# Side-chain swaps in a nanobody against bacterial GTP cyclohydrolase

The target is a bacterial protein annotated as a GTP cyclohydrolase, though the sequence may cover only one domain. Its site is a mostly helical surface, flanked by arginines from a strand and a loop.

Target sequence: MFLVLTTYAKGMEEVDKFLPAHSAFLDKYYAQKKIIFSGRRNPRVGGAILFRVETEDEVKAILAEDPFRVNGITECEYYEIIPTKYDEEFAGFLPSRRRTLAVRKGGA

Starting nanobody (VHH): EVQLQASGGGLVQAGGSLRLSCAASRSLSDLYYSGWYRQAPGKQRELVASILDDGTTNYPDSVKGRFAISRDNAENTVYLQMNSLKPEDTAVYYCNTIAYGGGNFWGQGTQVTVSS

All structures and binding effects here are predictions, and none were measured. Numbering runs sequentially along each chain, without an antibody scheme.

At the start, the binder's Y33, Y37, L47, S50 and N58 gathered around target D16. Binder N96, I98, N104 and W106 covered the stretch from target L19 to S23, while binder D53 formed a salt bridge with target R40. Each variant was built on the current lead and compared with it.

## G102R

With G102R, in CDR3, computed binding went up. The binder's glycine had only grazed target D27, whereas the arginine lay against target Y30, and neighboring binder G103 gained a backbone hydrogen bond to D27. Arginine's long side chain suits an aromatic surface, and either new contact may have helped. This variant became the current lead.

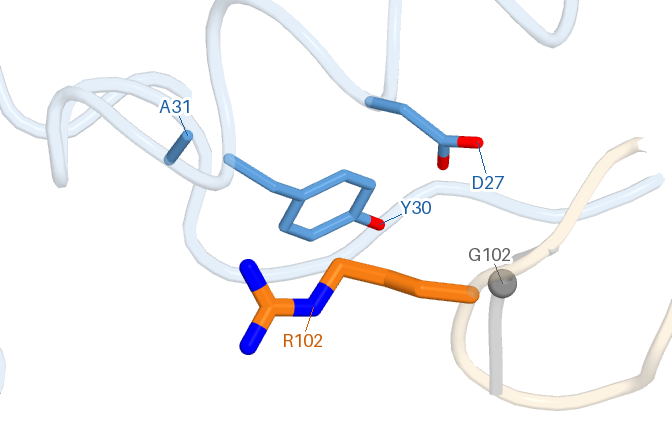
G102R near target D27, Y30 and A31, with the old side chain gray, the new one orange and target residues blue. Here and below, any dashes link polar atoms that lie close in one sampled model; the discussion ignores those that don't recur across predictions.

## I98L

Swapping I98L in CDR3 left computed binding about level. Leucine covered target L19 and S23 as isoleucine had, so either hydrophobic shape seemed acceptable. Binder G103 lost its bond to D27 and N104 its packing against P20 and S23, with no evident net cost. The lead kept I98.

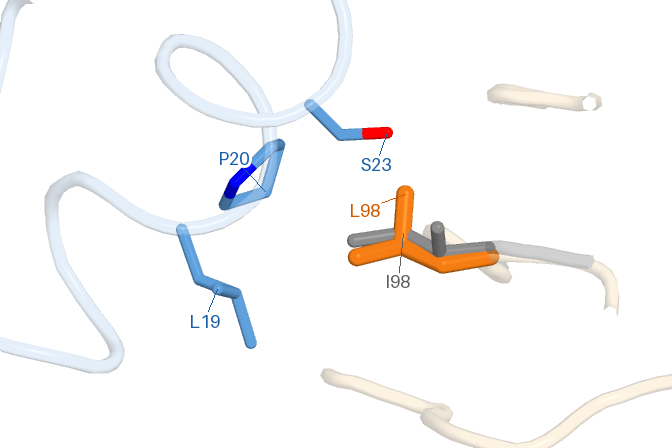
I98L beside target L19, P20 and S23.

## N58Y

The CDR2 swap N58Y scored far below the lead. Asparagine had rested on target M12 and hydrogen-bonded to its backbone and to D16. Tyrosine touched M12 and E13 but made neither bond, suggesting that extra surface was a poor substitute for a well-placed amide.

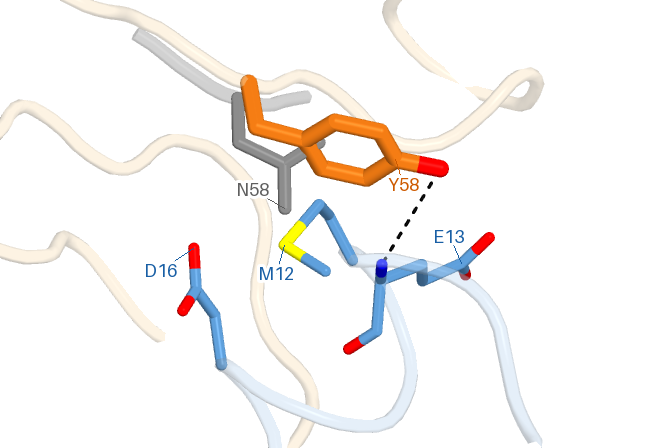
N58Y with target M12, E13 and D16.

## Y33V

Y33V, in CDR1, was computed to be unfavorable. The binder's tyrosine had spanned target D16 and L19, but the shorter valine reached only L19. Binder L47 picked up contact with target K17, apparently too little to make up for the missing ring.

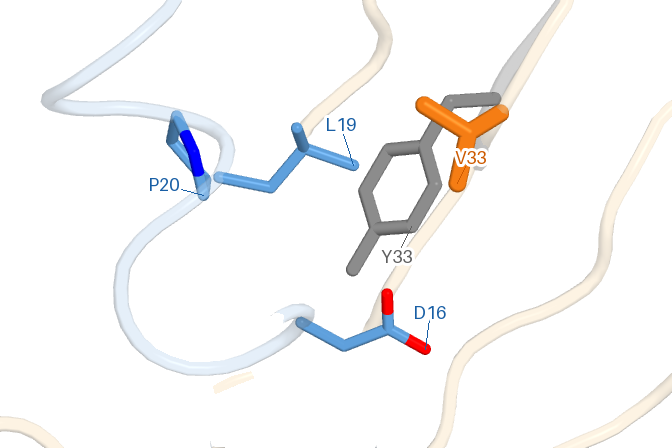
Y33V near target D16, L19 and P20.

## Y32P and G103Y

Computed binding dropped sharply when Y32P in CDR1 was paired with G103Y in CDR3. Previously, binder Y32 had brushed target R40 and the G103 backbone had bonded to D27. The variant had no reliable pose, so its contacts could not be read. Proline restricts a backbone and tyrosine adds bulk, and either might have disturbed its loop.

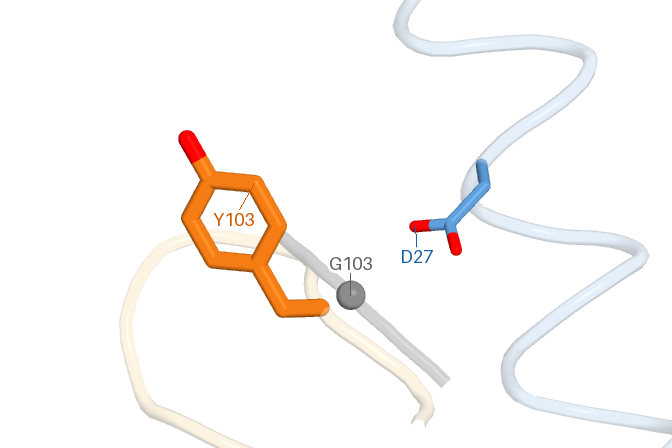
The G103Y swap beside target D27.

## G103H

On its own, G103H scored well below the lead. Histidine leaned on target D27 and hydrogen-bonded to it, but glycine's backbone bond was gone, and binder L52 lost contact with target R40. The side-chain bond looked reasonable, so the cost may have come from altering a backbone arrangement that suited glycine.

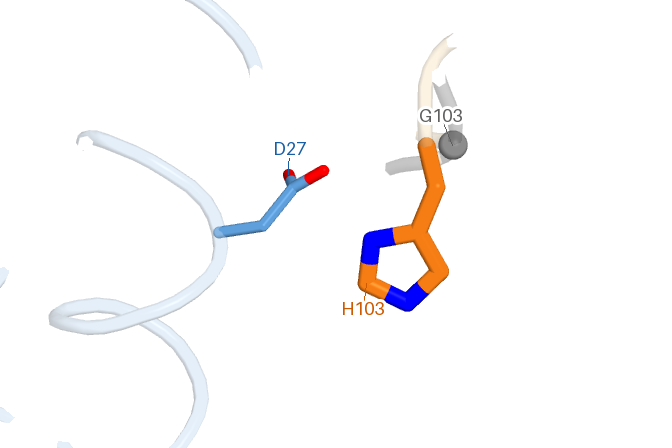
G103H next to target D27.

## G103E

G103E was computed to be strongly unfavorable. Glutamate gave up the backbone bond to target D27 and found no stable partner. Packing was also lost between binder L52 and target R40, I98 and S23, and N104 and P20. Repulsion from D27 could have contributed, though histidine had fared badly without a negative charge.

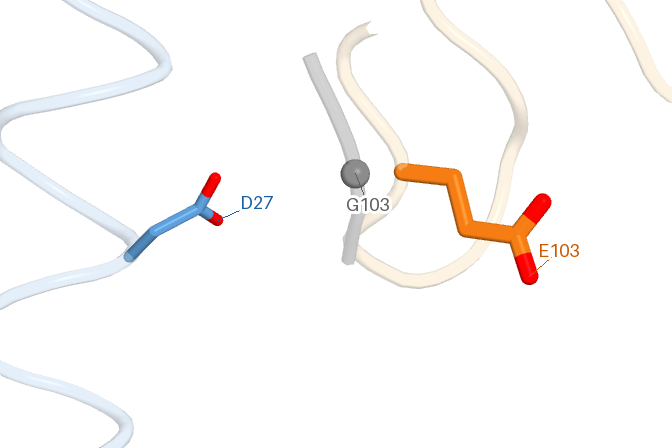
G103E and target D27.

## L31F

The CDR1 swap L31F scored above the lead. Neither leucine nor phenylalanine touched the target consistently, and the only contact change was binder N104 leaving target S23. The contacts did not explain the gain, although an effect on the loop's own shape was conceivable. F31 joined R102 in the current lead.

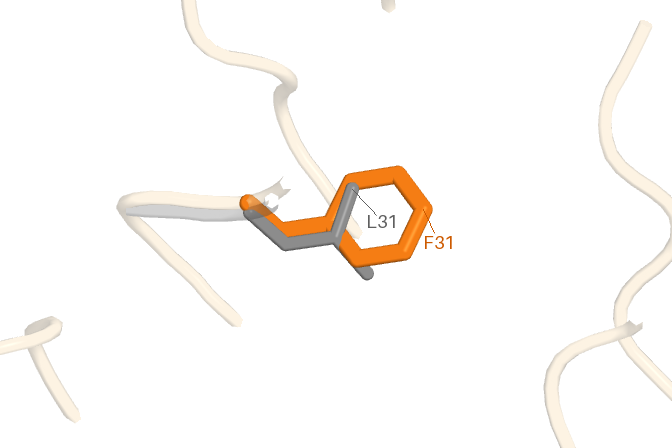
L31F, with no target residue near enough to draw.

## D54S and G103A

Together, D54S in CDR2 and G103A sent computed binding far down. Binder D54 had been in marginal contact with target R40, and serine held no lasting contact. Alanine only skimmed target D27, without glycine's backbone bond. Even a methyl group may have been too much at 103, but the loss of the acid at 54 could also have been responsible.

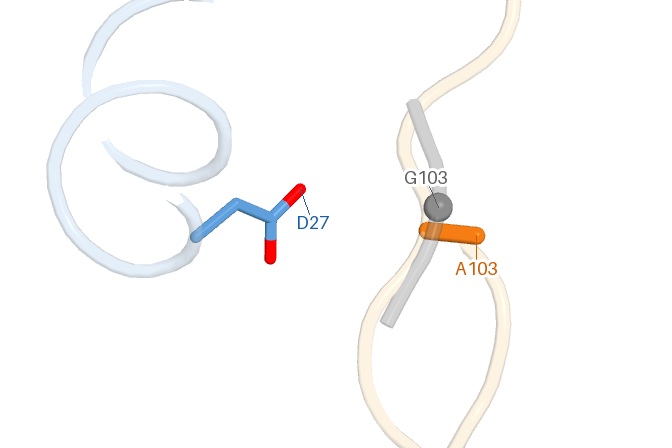
The G103A swap near target D27.

## N58Y with F31 in place

Tried on the updated lead, N58Y was computed to be unfavorable, though less severely than before. Tyrosine kept only the packing against target M12, again giving up asparagine's hydrogen bonds to M12 and D16. Seeing this in both backgrounds strengthened the inference that those bonds mattered.

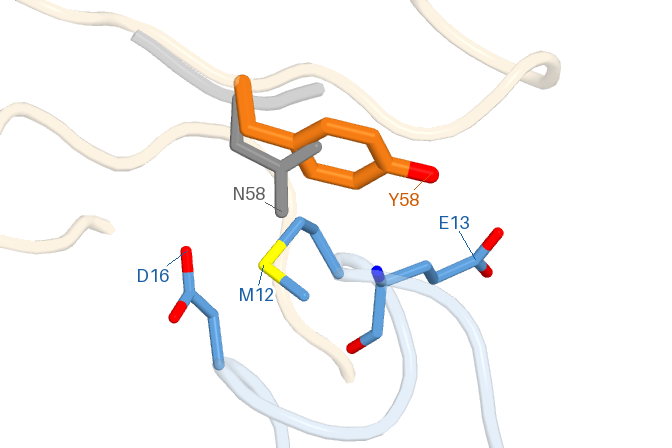
N58Y beside target M12, E13 and D16.

## Y32R and R102Y

The combination of Y32R and R102Y scored far below the lead. Binder R32 made only glancing contact with target S23 and R40, bringing a positive charge toward another. Binder Y102 retained the contact with target Y30 and added D27, but G103 lost its backbone bond to D27 and S50 its packing on D16. The effects of the swaps could not be separated.

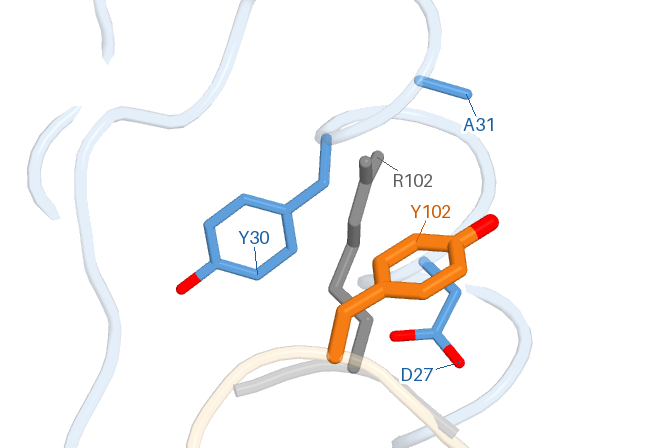
R102Y with target D27, Y30 and A31.

## N58K

Computed binding went down steeply with N58K. Lysine might seem a natural partner for target E13 or D16, yet it formed no salt bridge and merely rested on M12. Binder Y33 gained a bond to the D16 backbone, which apparently could not replace asparagine's hydrogen bonds.

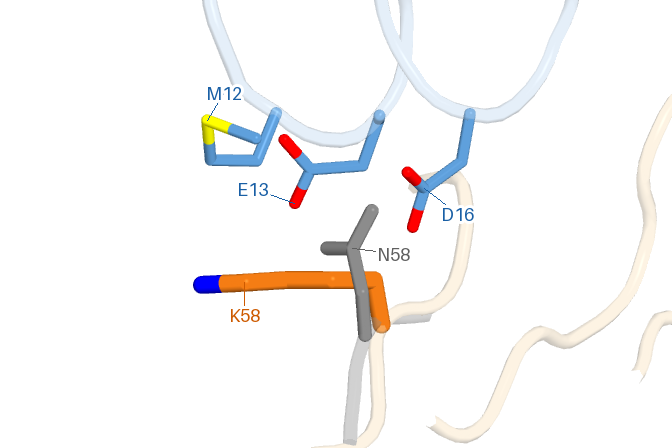
N58K near target M12, E13 and D16.

## Y32F and N104G

Pairing Y32F with the CDR3 swap N104G was computed to be favorable. Binder F32 brushed target R40 just as tyrosine had. Glycine surrendered N104's packing and hydrogen bond at target P20 and only grazed D27, but binder D54 now formed a salt bridge with R40. A small adjustment in fit may have allowed that pairing, though neither swap could be credited alone. Both were carried into the current lead.

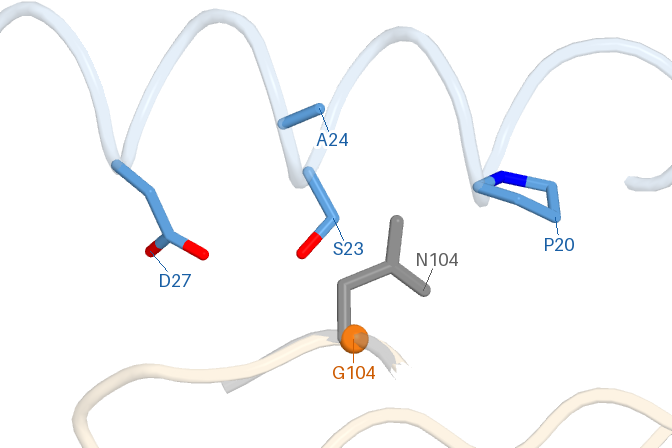
N104G among target P20, S23, A24 and D27.

## G103Q

G103Q scored far below this lead. Glutamine lay against target D27 without glycine's backbone bond, and the salt bridge from binder D54 to target R40 disappeared. A neutral side chain thus fared as poorly as glutamate, pointing to limited room or backbone geometry more than charge.

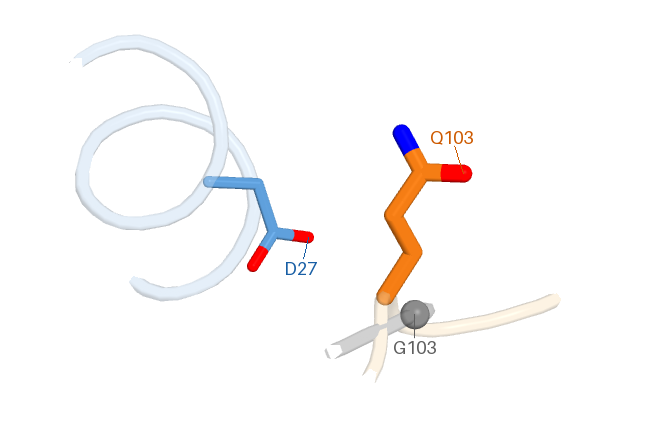
G103Q beside target D27.

## N58W

N58W brought a large fall in computed binding. Tryptophan touched target E13 in place of asparagine's bonds to M12 and D16. Binder I98 gained contact with target P20, but Y37 left K17, L47 left E13, and D54 lost its salt bridge to R40. The bulky ring probably unsettled the wider interface as well.

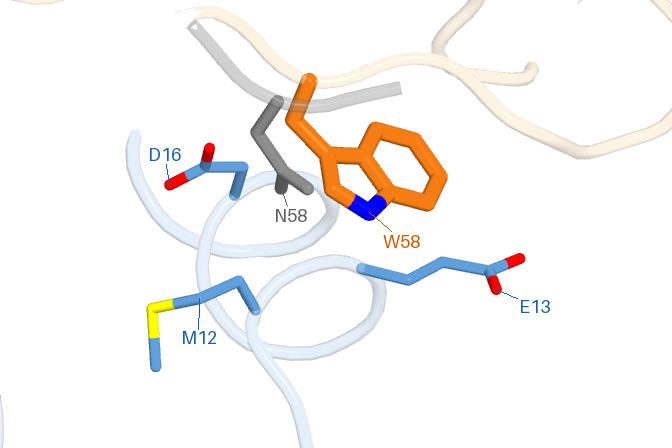
N58W with target M12, E13 and D16.

## D54K

The charge reversal D54K was computed to be highly unfavorable. Binder D54 had been paired with target R40, and the lysine variant yielded no trustworthy pose. Turning attraction into repulsion was a plausible cause, though no dependable structure could confirm it.

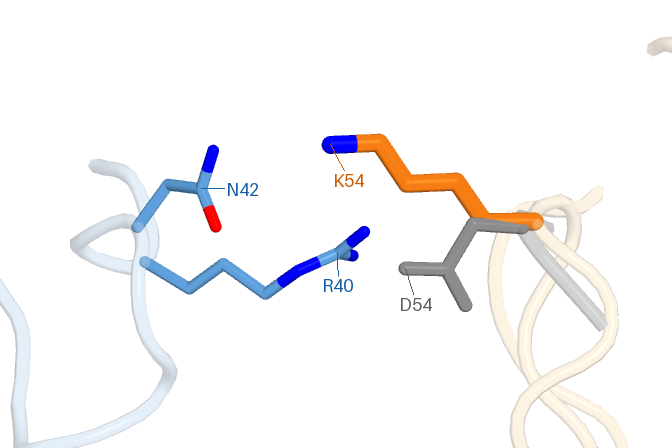
D54K laid onto the earlier design's pose, near target R40 and N42.

## F32I and G101R

With F32I and the CDR3 swap G101R, computed binding went down by a wide margin. Binder F32 and G101 had lightly touched target R40 and D27, respectively, and neither replacement held a steady contact. The pose shifted, with binder Y37 leaving target K17 and D54 losing its bridge to R40. Either swap could have reshaped a loop.

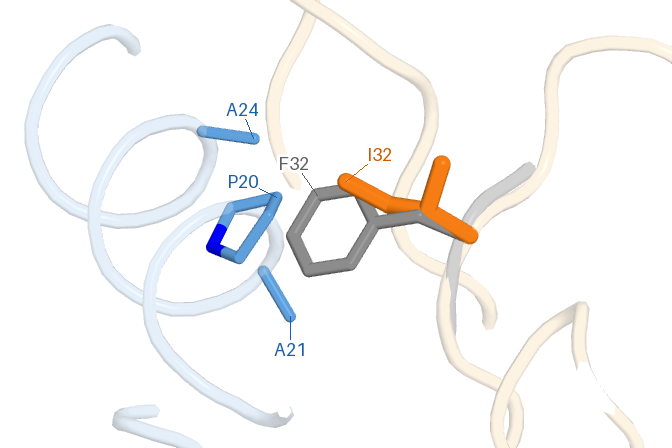
F32I near target P20, A21 and A24, with the old binder laid onto the new pose.

## The resulting design

The best design carried L31F, Y32F, G102R and N104G. It scored far above the starting nanobody, and its interface was predicted with confidence.

Final sequence: EVQLQASGGGLVQAGGSLRLSCAASRSLSDFFYSGWYRQAPGKQRELVASILDDGTTNYPDSVKGRFAISRDNAENTVYLQMNSLKPEDTAVYYCNTIAYGRGGFWGQGTQVTVSS

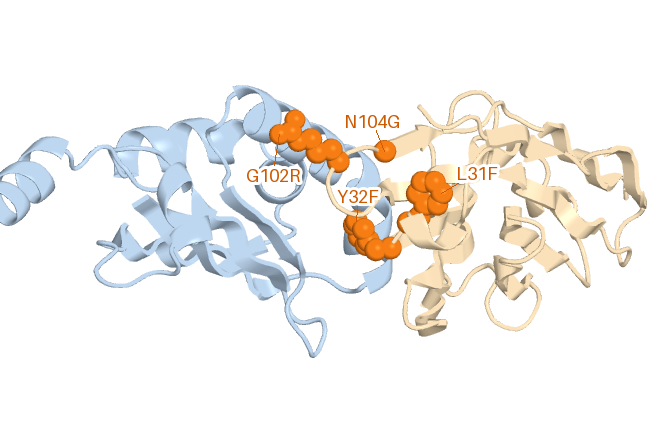
The final complex, with the target pale blue, the binder pale orange and side chains that differ from the start as orange spheres.

## What this target wants from a binder

Around target M12 and D16, the predictions favor precise hydrogen bonding from a compact asparagine at binder 58, alongside S50, and a ring at 33 that reaches both D16 and L19. Isoleucine or leucine served at 98, against L19 and S23. Binder Y37, N96 and W106 covered target P20, though they were never varied.

Near target R40, the modelled interface favors acids at binder 53 and 54, with only 54 tested. At the D27 and Y30 end, it favors glycine at 103 and arginine at 102, even though R102 ended up near the like charge of target K33. Phenylalanine at 31 helped for unclear reasons, while F32 and G104 were supported only as a pair.

The predictions argue against aromatics or lysine at 58, shrinking 33 to valine, a positive charge at 54, and any of the side chains tried at 103. At 58 and 103, added bulk repeatedly displaced hydrogen bonds, and computed binding went down even when new contacts appeared.